Engineer: The target is the archaeal UPF0200 protein DRO54_03570, or possibly one domain of it: MPGAGKTLAANTAKQMGFEVIVMGNVVREEARKRGLEPTPENLGRLMLQMREEEGPAVIAKKCIPKIEETESNFVVVDGIRSLHEVEEFKRFLPNFMVLAVYASPKTRFERLFRRKRSDDPEKWAVFLERDMRELNVGLGHVIALADYLIVNEGSRSEFEEKVRDFLRKVMKDE

The starting design is a 67-residue minibinder: GDDDDAAADADDDDEDAFLLEFLKENADTLTYEEILEFLSMLFASFFFFIVNKNSEEYREARARRRA

The two are predicted to dock like this:
Amino acid sequence: MPGAGKTLAANTAKQMGFEVIVMGNVVREEARKRGLEPTPENLGRLMLQMREEEGPAVIAKKCIPKIEETESNFVVVDGIRSLHEVEEFKRFLPNFMVLAVYASPKTRFERLFRRKRSDDPEKWAVFLERDMRELNVGLGHVIALADYLIVNEGSRSEFEEKVRDFLRKVMKDE
Amino acid sequence: GDDDDAAADADDDDEDAFLLEFLKENADTLTYEEILEFLSMLFASFFFFIVNKNSEEYREARARRRA
């Protein structure tokens, strides 16, 4: 079960003919240009460097040409998670639709730590639960910027259908 | 149900895996703001920007950017 269903939503969009641009691949492409192996250490460090060098919206800025270059008329950008990136995309195109996929902190934590467990999963749970309170405050700010909200607390099939219904509306609102 | 568990595990978000591993190895050296950014990328609800390139709004934005 995914955390908030990111991969499931992206795959649903692909099945409907949307082109999916993954923001994490911007970091991987930059690593390749710099001769870095795409290890977690190198990618995390590079991401911090890119943000320091060019600002916190650098990854979003690098996605804009990719959106313009794709031939598909319907594009989903996957991986937008900060106010800086939302603001950058909205500056480029104020009518970009922002879809928020929500799951409760407990649900996201349980889904994520089932797959990423360590030798002491309870220790990790305590560590992240402390910091999740701060994340929930920040999440409120980002949800206020969303144009549409899908709650992912139920089954995979329920979530996929909600995503399909929303994307059908997007395609019709032309 | 069973569809949820099987499909979710098969569709794990590998794009985020490097963030968790980096955070685990470097939390002691990161600033609070950096930790919050990495945690927001791992645990926040996902956002998708959806672009309809057939819209007049998109064509106008593209023209402004090229100007």

How does it sit?

Analyst: Every structure here, and every gain, loss or tie, is computed rather than measured. The binder's strand, residues 46 to 52, pairs with target strands around V77 and L99. Its first two helices cover target P40 to R51 and W124 to L135, while its third reaches F92 and L93.

Engineer: Binder A27 and A44 touch little, Y32 hydrogen-bonds to target E134, and F46 meets A4 and K6. Would A27R, Y32R, A44M and F46K make the binder better?

Analyst: Probably, yes, so this becomes the running best. R27 meets target F127, R32 forms salt bridges with D131 and E134, M44 reaches L139, and K46 touches T7, keeping its backbone pairing. Charge matching and added hydrophobic contact may both help.

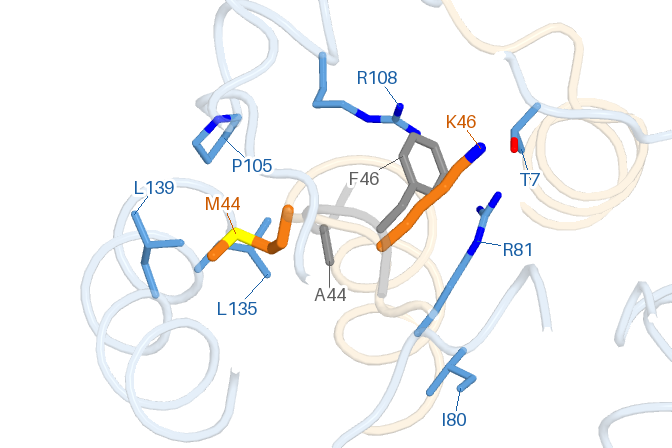
F46K and A44M near target T7, R81 and L139, with old side chains gray, new ones orange and target residues blue. Throughout, dashed lines are the polar contacts of just the one model drawn; only those that persist from model to model count as bonds in the text.

Engineer: Binder L19 touches target M47, R27 touches F127, and K53 hydrogen-bonds to the I67 and T70 backbone. Would a design with L19K, R27P and K53F be preferred?

Analyst: No, the running best is predicted to bind better. The variant cannot be placed reliably, so contacts offer no explanation, though phenylalanine cannot make lysine's side-chain hydrogen bonds.

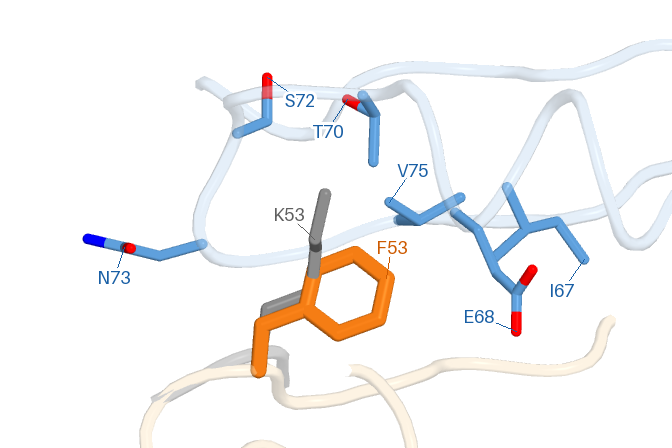
K53F near target I67, T70 and N73.

Engineer: Binder E15 forms a salt bridge with target R28, and I50 contacts L99, F166, L167 and V170. Is the E15D, I50A variant a stronger binder?

Analyst: Yes, stronger in the model, and it becomes the running best. D15 keeps the bridge, and A50 still meets F166 and V170. New contacts elsewhere, including binder D11's salt bridge to target R111, may contribute.

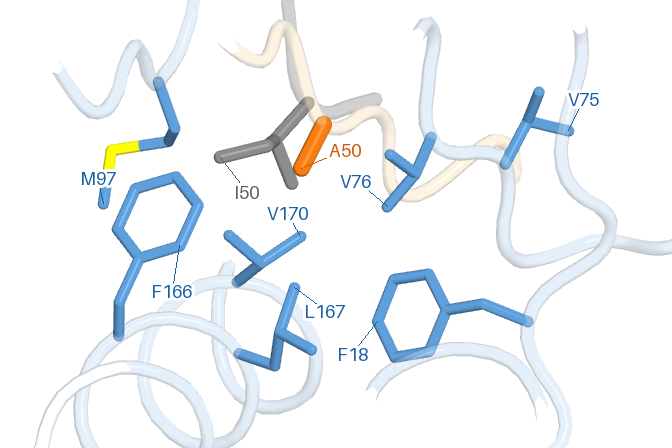
I50A near target F166, L167 and V170.

Engineer: Binder D4 has no lasting contact, while F18 and F22 lie along target R28 and P40 to L48. Are D4E, F18Y and F22Y expected to increase affinity?

Analyst: No change is expected, so the running best stays. E4 remains free, and both tyrosines stay on that helix, suggesting it tolerates either ring.

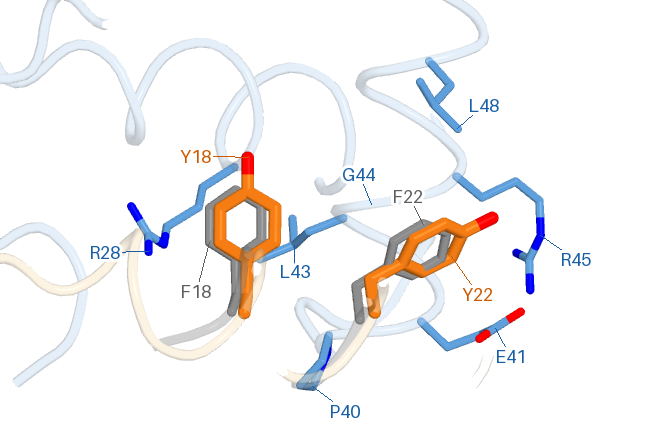
F22Y and F18Y near target P40, L43, G44 and R45.

Engineer: Binder R27 now only grazes target K123 and W124, and A61 meets F92 and L93. Would R27H and A61G improve the design?

Analyst: Probably not; it looks unchanged, and neither is kept. H27 rests against W124 while G61 loses its contacts, possibly an even trade.

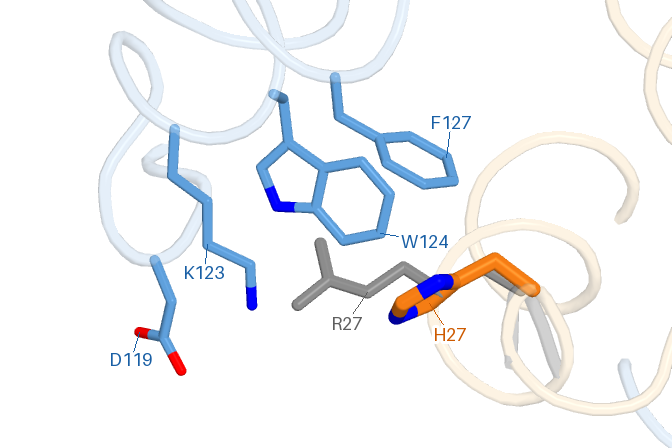
R27H near target K123, W124 and F127.

Engineer: Binder M44 contacts target L135 and G138, and V51 touches L93. Would the M44R, V51Y variant be preferred?

Analyst: No, the running best binds better in the prediction. R44 keeps only L135, and Y51 adds F96, but the binder's third helix loses contacts. The ring may crowd that helix, or arginine may suit its greasy surroundings poorly.

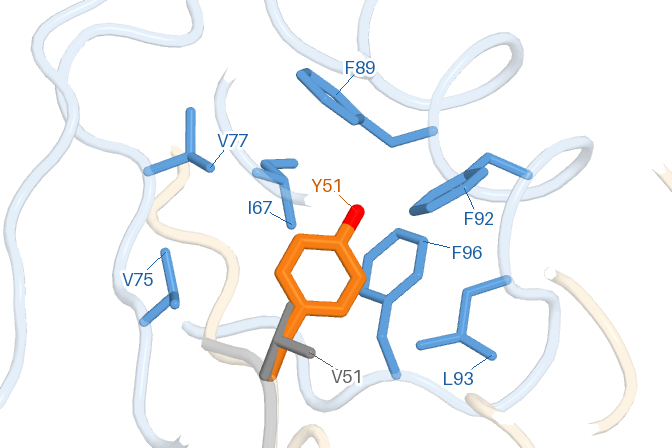
V51Y near target F92, L93 and F96.

Engineer: Binder L39 touches target D131, A50 touches F166 and V170, and N54 touches N73. Is a design with L39W, A50F and N54S a stronger binder?

Analyst: No, it is predicted to bind about as well, and is set aside. W39 spreads across W124, L128 and L135, F50 adds L99 and L167, and S54 nearly loses N73. Extra bulk seems to fit without clear benefit.

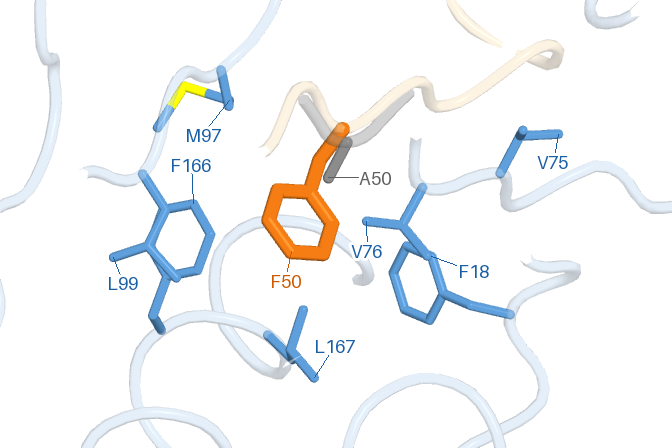
A50F near target L99, F166 and L167.

Engineer: Binder D14 contacts target P2 and G3, F48 contacts A9, V76, D78 and L99, Y58 meets F92, and R65 pairs with E68. Are D14E, F48Y, Y58F and R65E expected to increase affinity?

Analyst: No change is expected, and none is kept. Y48 adds a hydrogen bond to T7 and F58 shifts to I67 and L93, but E14 loosens and E65 loses the salt bridge. These may cancel.

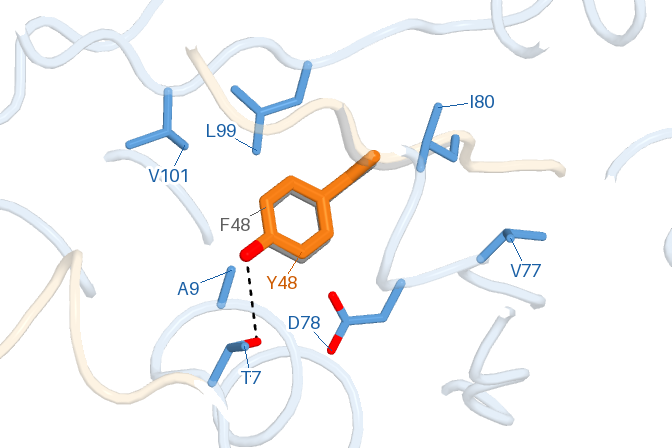
F48Y near target T7, A9 and L99.

Engineer: Binder E34 and F38 share target L48, F38 also meets M47, and Y58 touches F92. Would E34R, F38Y and Y58K make the binder better?

Analyst: Probably not; it looks far worse, so the running best stands. R34 keeps L48, Y38 exchanges it for a hydrogen bond to the G44 backbone, and K58 makes no lasting contact. Lost hydrophobic packing is a plausible cause.

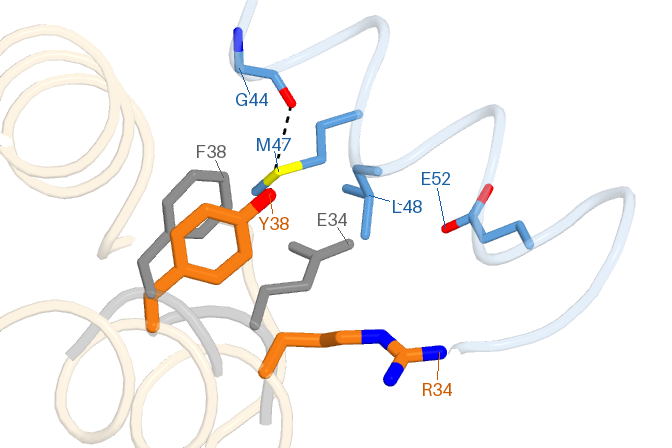
F38Y and E34R near target G44, M47 and L48.

Engineer: Binder F22 spans target P40, E41, G44, R45 and L48, and K24 rests on W124. Would the F22L, K24Q variant be preferred?

Analyst: No, the running best has the better predicted binding. Q24 keeps W124, but L22 reaches only G44 and L48. Since tyrosine was tolerated, this surface may favor a broad ring.

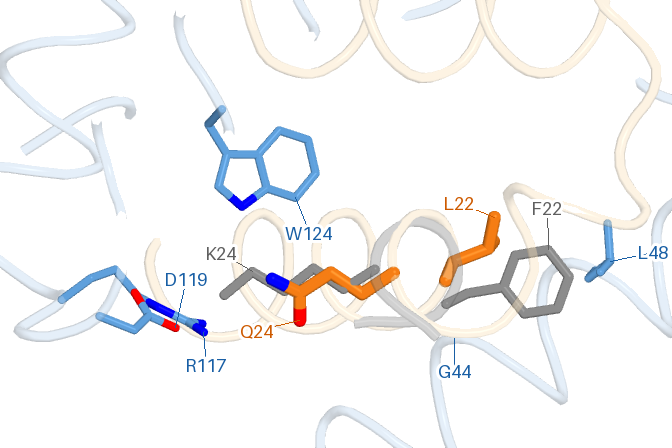
F22L and K24Q near target G44, L48 and W124, with the old binder laid onto the new pose.

Engineer: With binder K24 on target W124 and Y58 on F92, is the K24E, Y58M variant a stronger binder?

Analyst: No, it is modelled as weaker and is dropped. E24 gains a salt bridge to K116 and a hydrogen bond to W124, while M58 moves to L93. Losing the ring at 58 may outweigh those gains, though neither substitution is isolated.

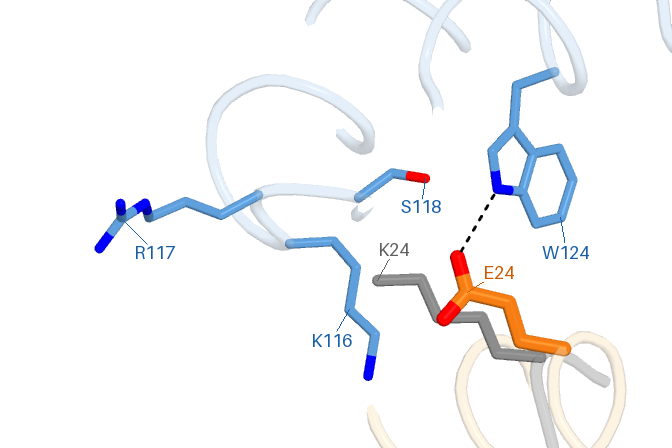
K24E near target K116 and W124.

Engineer: Binder A10 touches target L8, and V51 touches L93. Are A10L and V51W expected to increase affinity?

Analyst: No, a decrease is expected, so both are dropped. L10 loses L8. W51 adds I67 and F96, but neighboring binder K53 loses its hydrogen bond to I67, so bulk here may disturb the following loop.

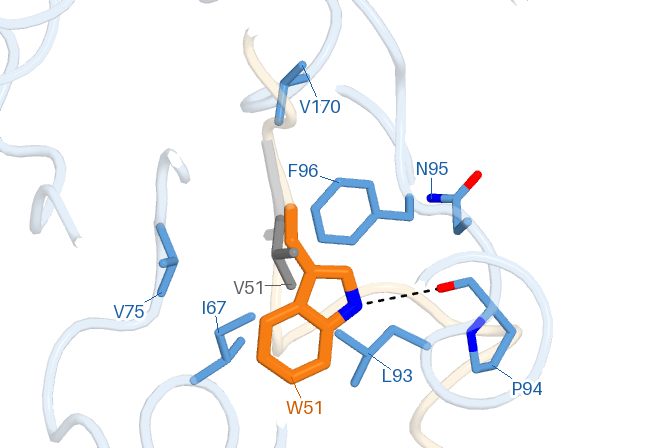
V51W near target I67, L93 and F96.

Engineer: Binder D4 is free, L19 meets target M47 and R81, I35 meets F127, and F48 lies against A9 and L99. Would D4R, L19V, I35E and F48Y improve the design?

Analyst: Probably not; it looks unchanged, and the running best stays. R4 and V19 hold no lasting contacts, E35 sits near like-charged D131, and Y48 again bonds to T7. The contacts don't explain why those losses cost so little.

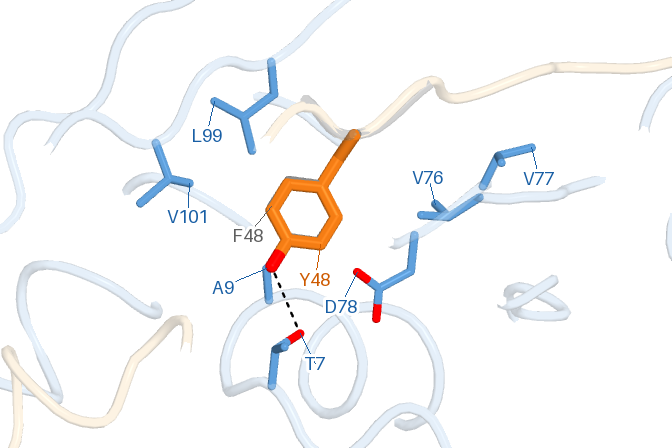
F48Y near target T7, D78 and V101.

Engineer: Binder L20 now lacks lasting contacts, K24 touches target W124, and F49 nestles among I67, V77, I80, F89 and F96. Would the L20F, K24M, F49G variant be preferred?

Analyst: Yes, it is predicted to bind better and becomes the running best. F20 meets L112, F113 and K116, M24 keeps W124, and G49 retains only backbone pairing with V77. The new ring may compensate, or removing the old one may ease crowding.

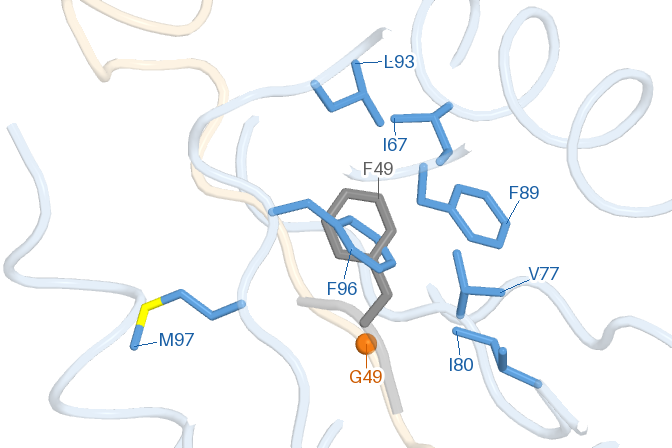
F49G near target V77, I80, F89 and F96.

Engineer: Binder S45 only brushes target R81, R108 and V142, while F48 contacts A9, V76, L99 and F166. Is the S45P, F48I variant a stronger binder?

Analyst: Yes, stronger by prediction, making it the running best. P45 settles against Y102, L139 and V142, and I48 meets A9, L99 and V101. Proline may stiffen the turn into the strand, and isoleucine's branching generally suits strands.

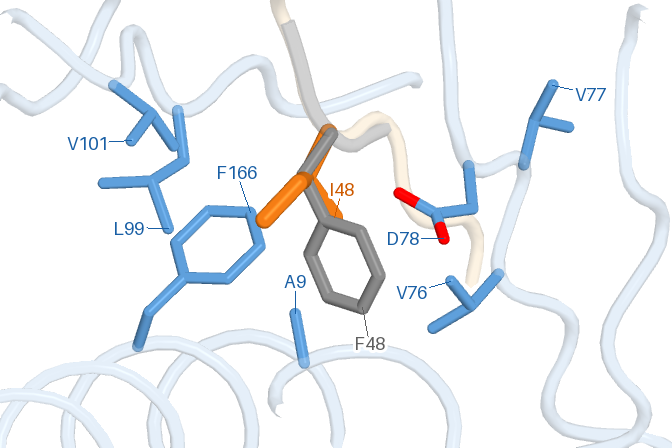
F48I near target A9, L99 and V101.

Engineer: Binder F18 covers target R28, P40, L43 and M47, F20 meets L112 and K116, and G49 and V51 pair only through backbone. Are F18E, F20L, G49N and V51I expected to increase affinity?

Analyst: No, a large decrease is expected, and none is kept. E18 bridges to R28 but loses L43 and M47, while L20 keeps its site. N49 reaches I80 and F96, and I51 reaches L93 and F96. Polar groups at hydrophobic sites are likely culprits, perhaps with crowding at 51.

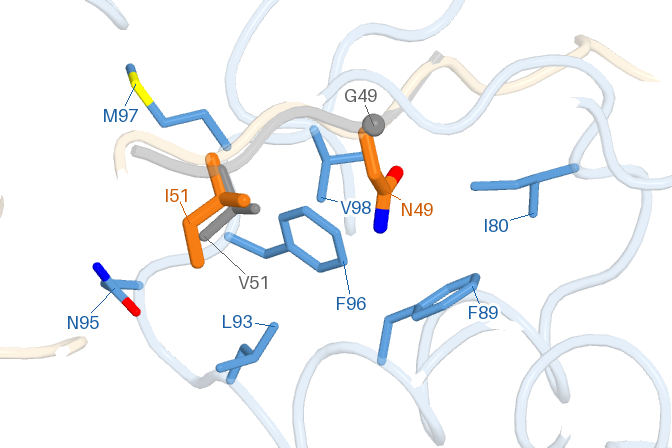
V51I and G49N near target I80, L93 and F96.

Engineer: Which design comes out best overall?

Analyst: The one completed by S45P and F48I, predicted to bind far better than the start: GDDDDAAADADDDDDDAFLFEFLMENRDTLTREEILEFLSMLFMPKFIGAVNKNSEEYREARARRRA

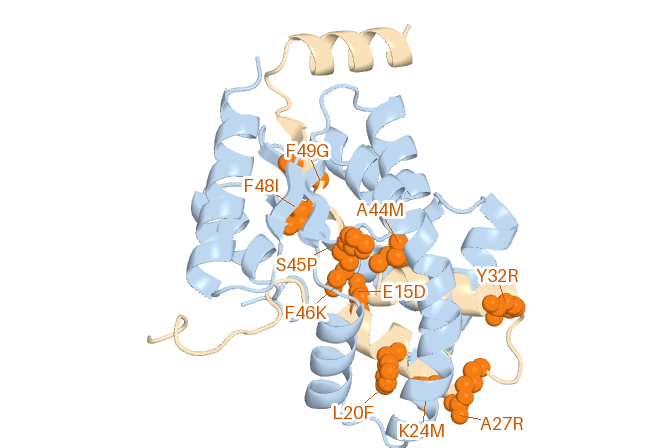
The whole final complex, with the target pale blue, the binder pale orange and side chains that differ from the start as orange spheres.

Engineer: What does this target want from a binder?

Analyst: The predictions favor a strand paired with target V75, V77, M97, L99 and V101, entered through binder P45 and carrying I48, G49, A50 and V51. They favor aromatic rings at binder 18, 22 and 38 along the target's P40 to L48 helix, another at 58, and hydrophobic residues at 20, 24 and 44. Acidic binder residues suit target R28, R81 and R115, binder R32 suits D131 and E134, and K53 holds the backbone around target T70.

Designs that enlarge 51, replace the ring at 22 or 58 with a nonaromatic side chain, or put charge at 18 fare worse in the predictions. Substitutions always came in groups, so each preference is an inference, and added contacts alone often bring no predicted gain.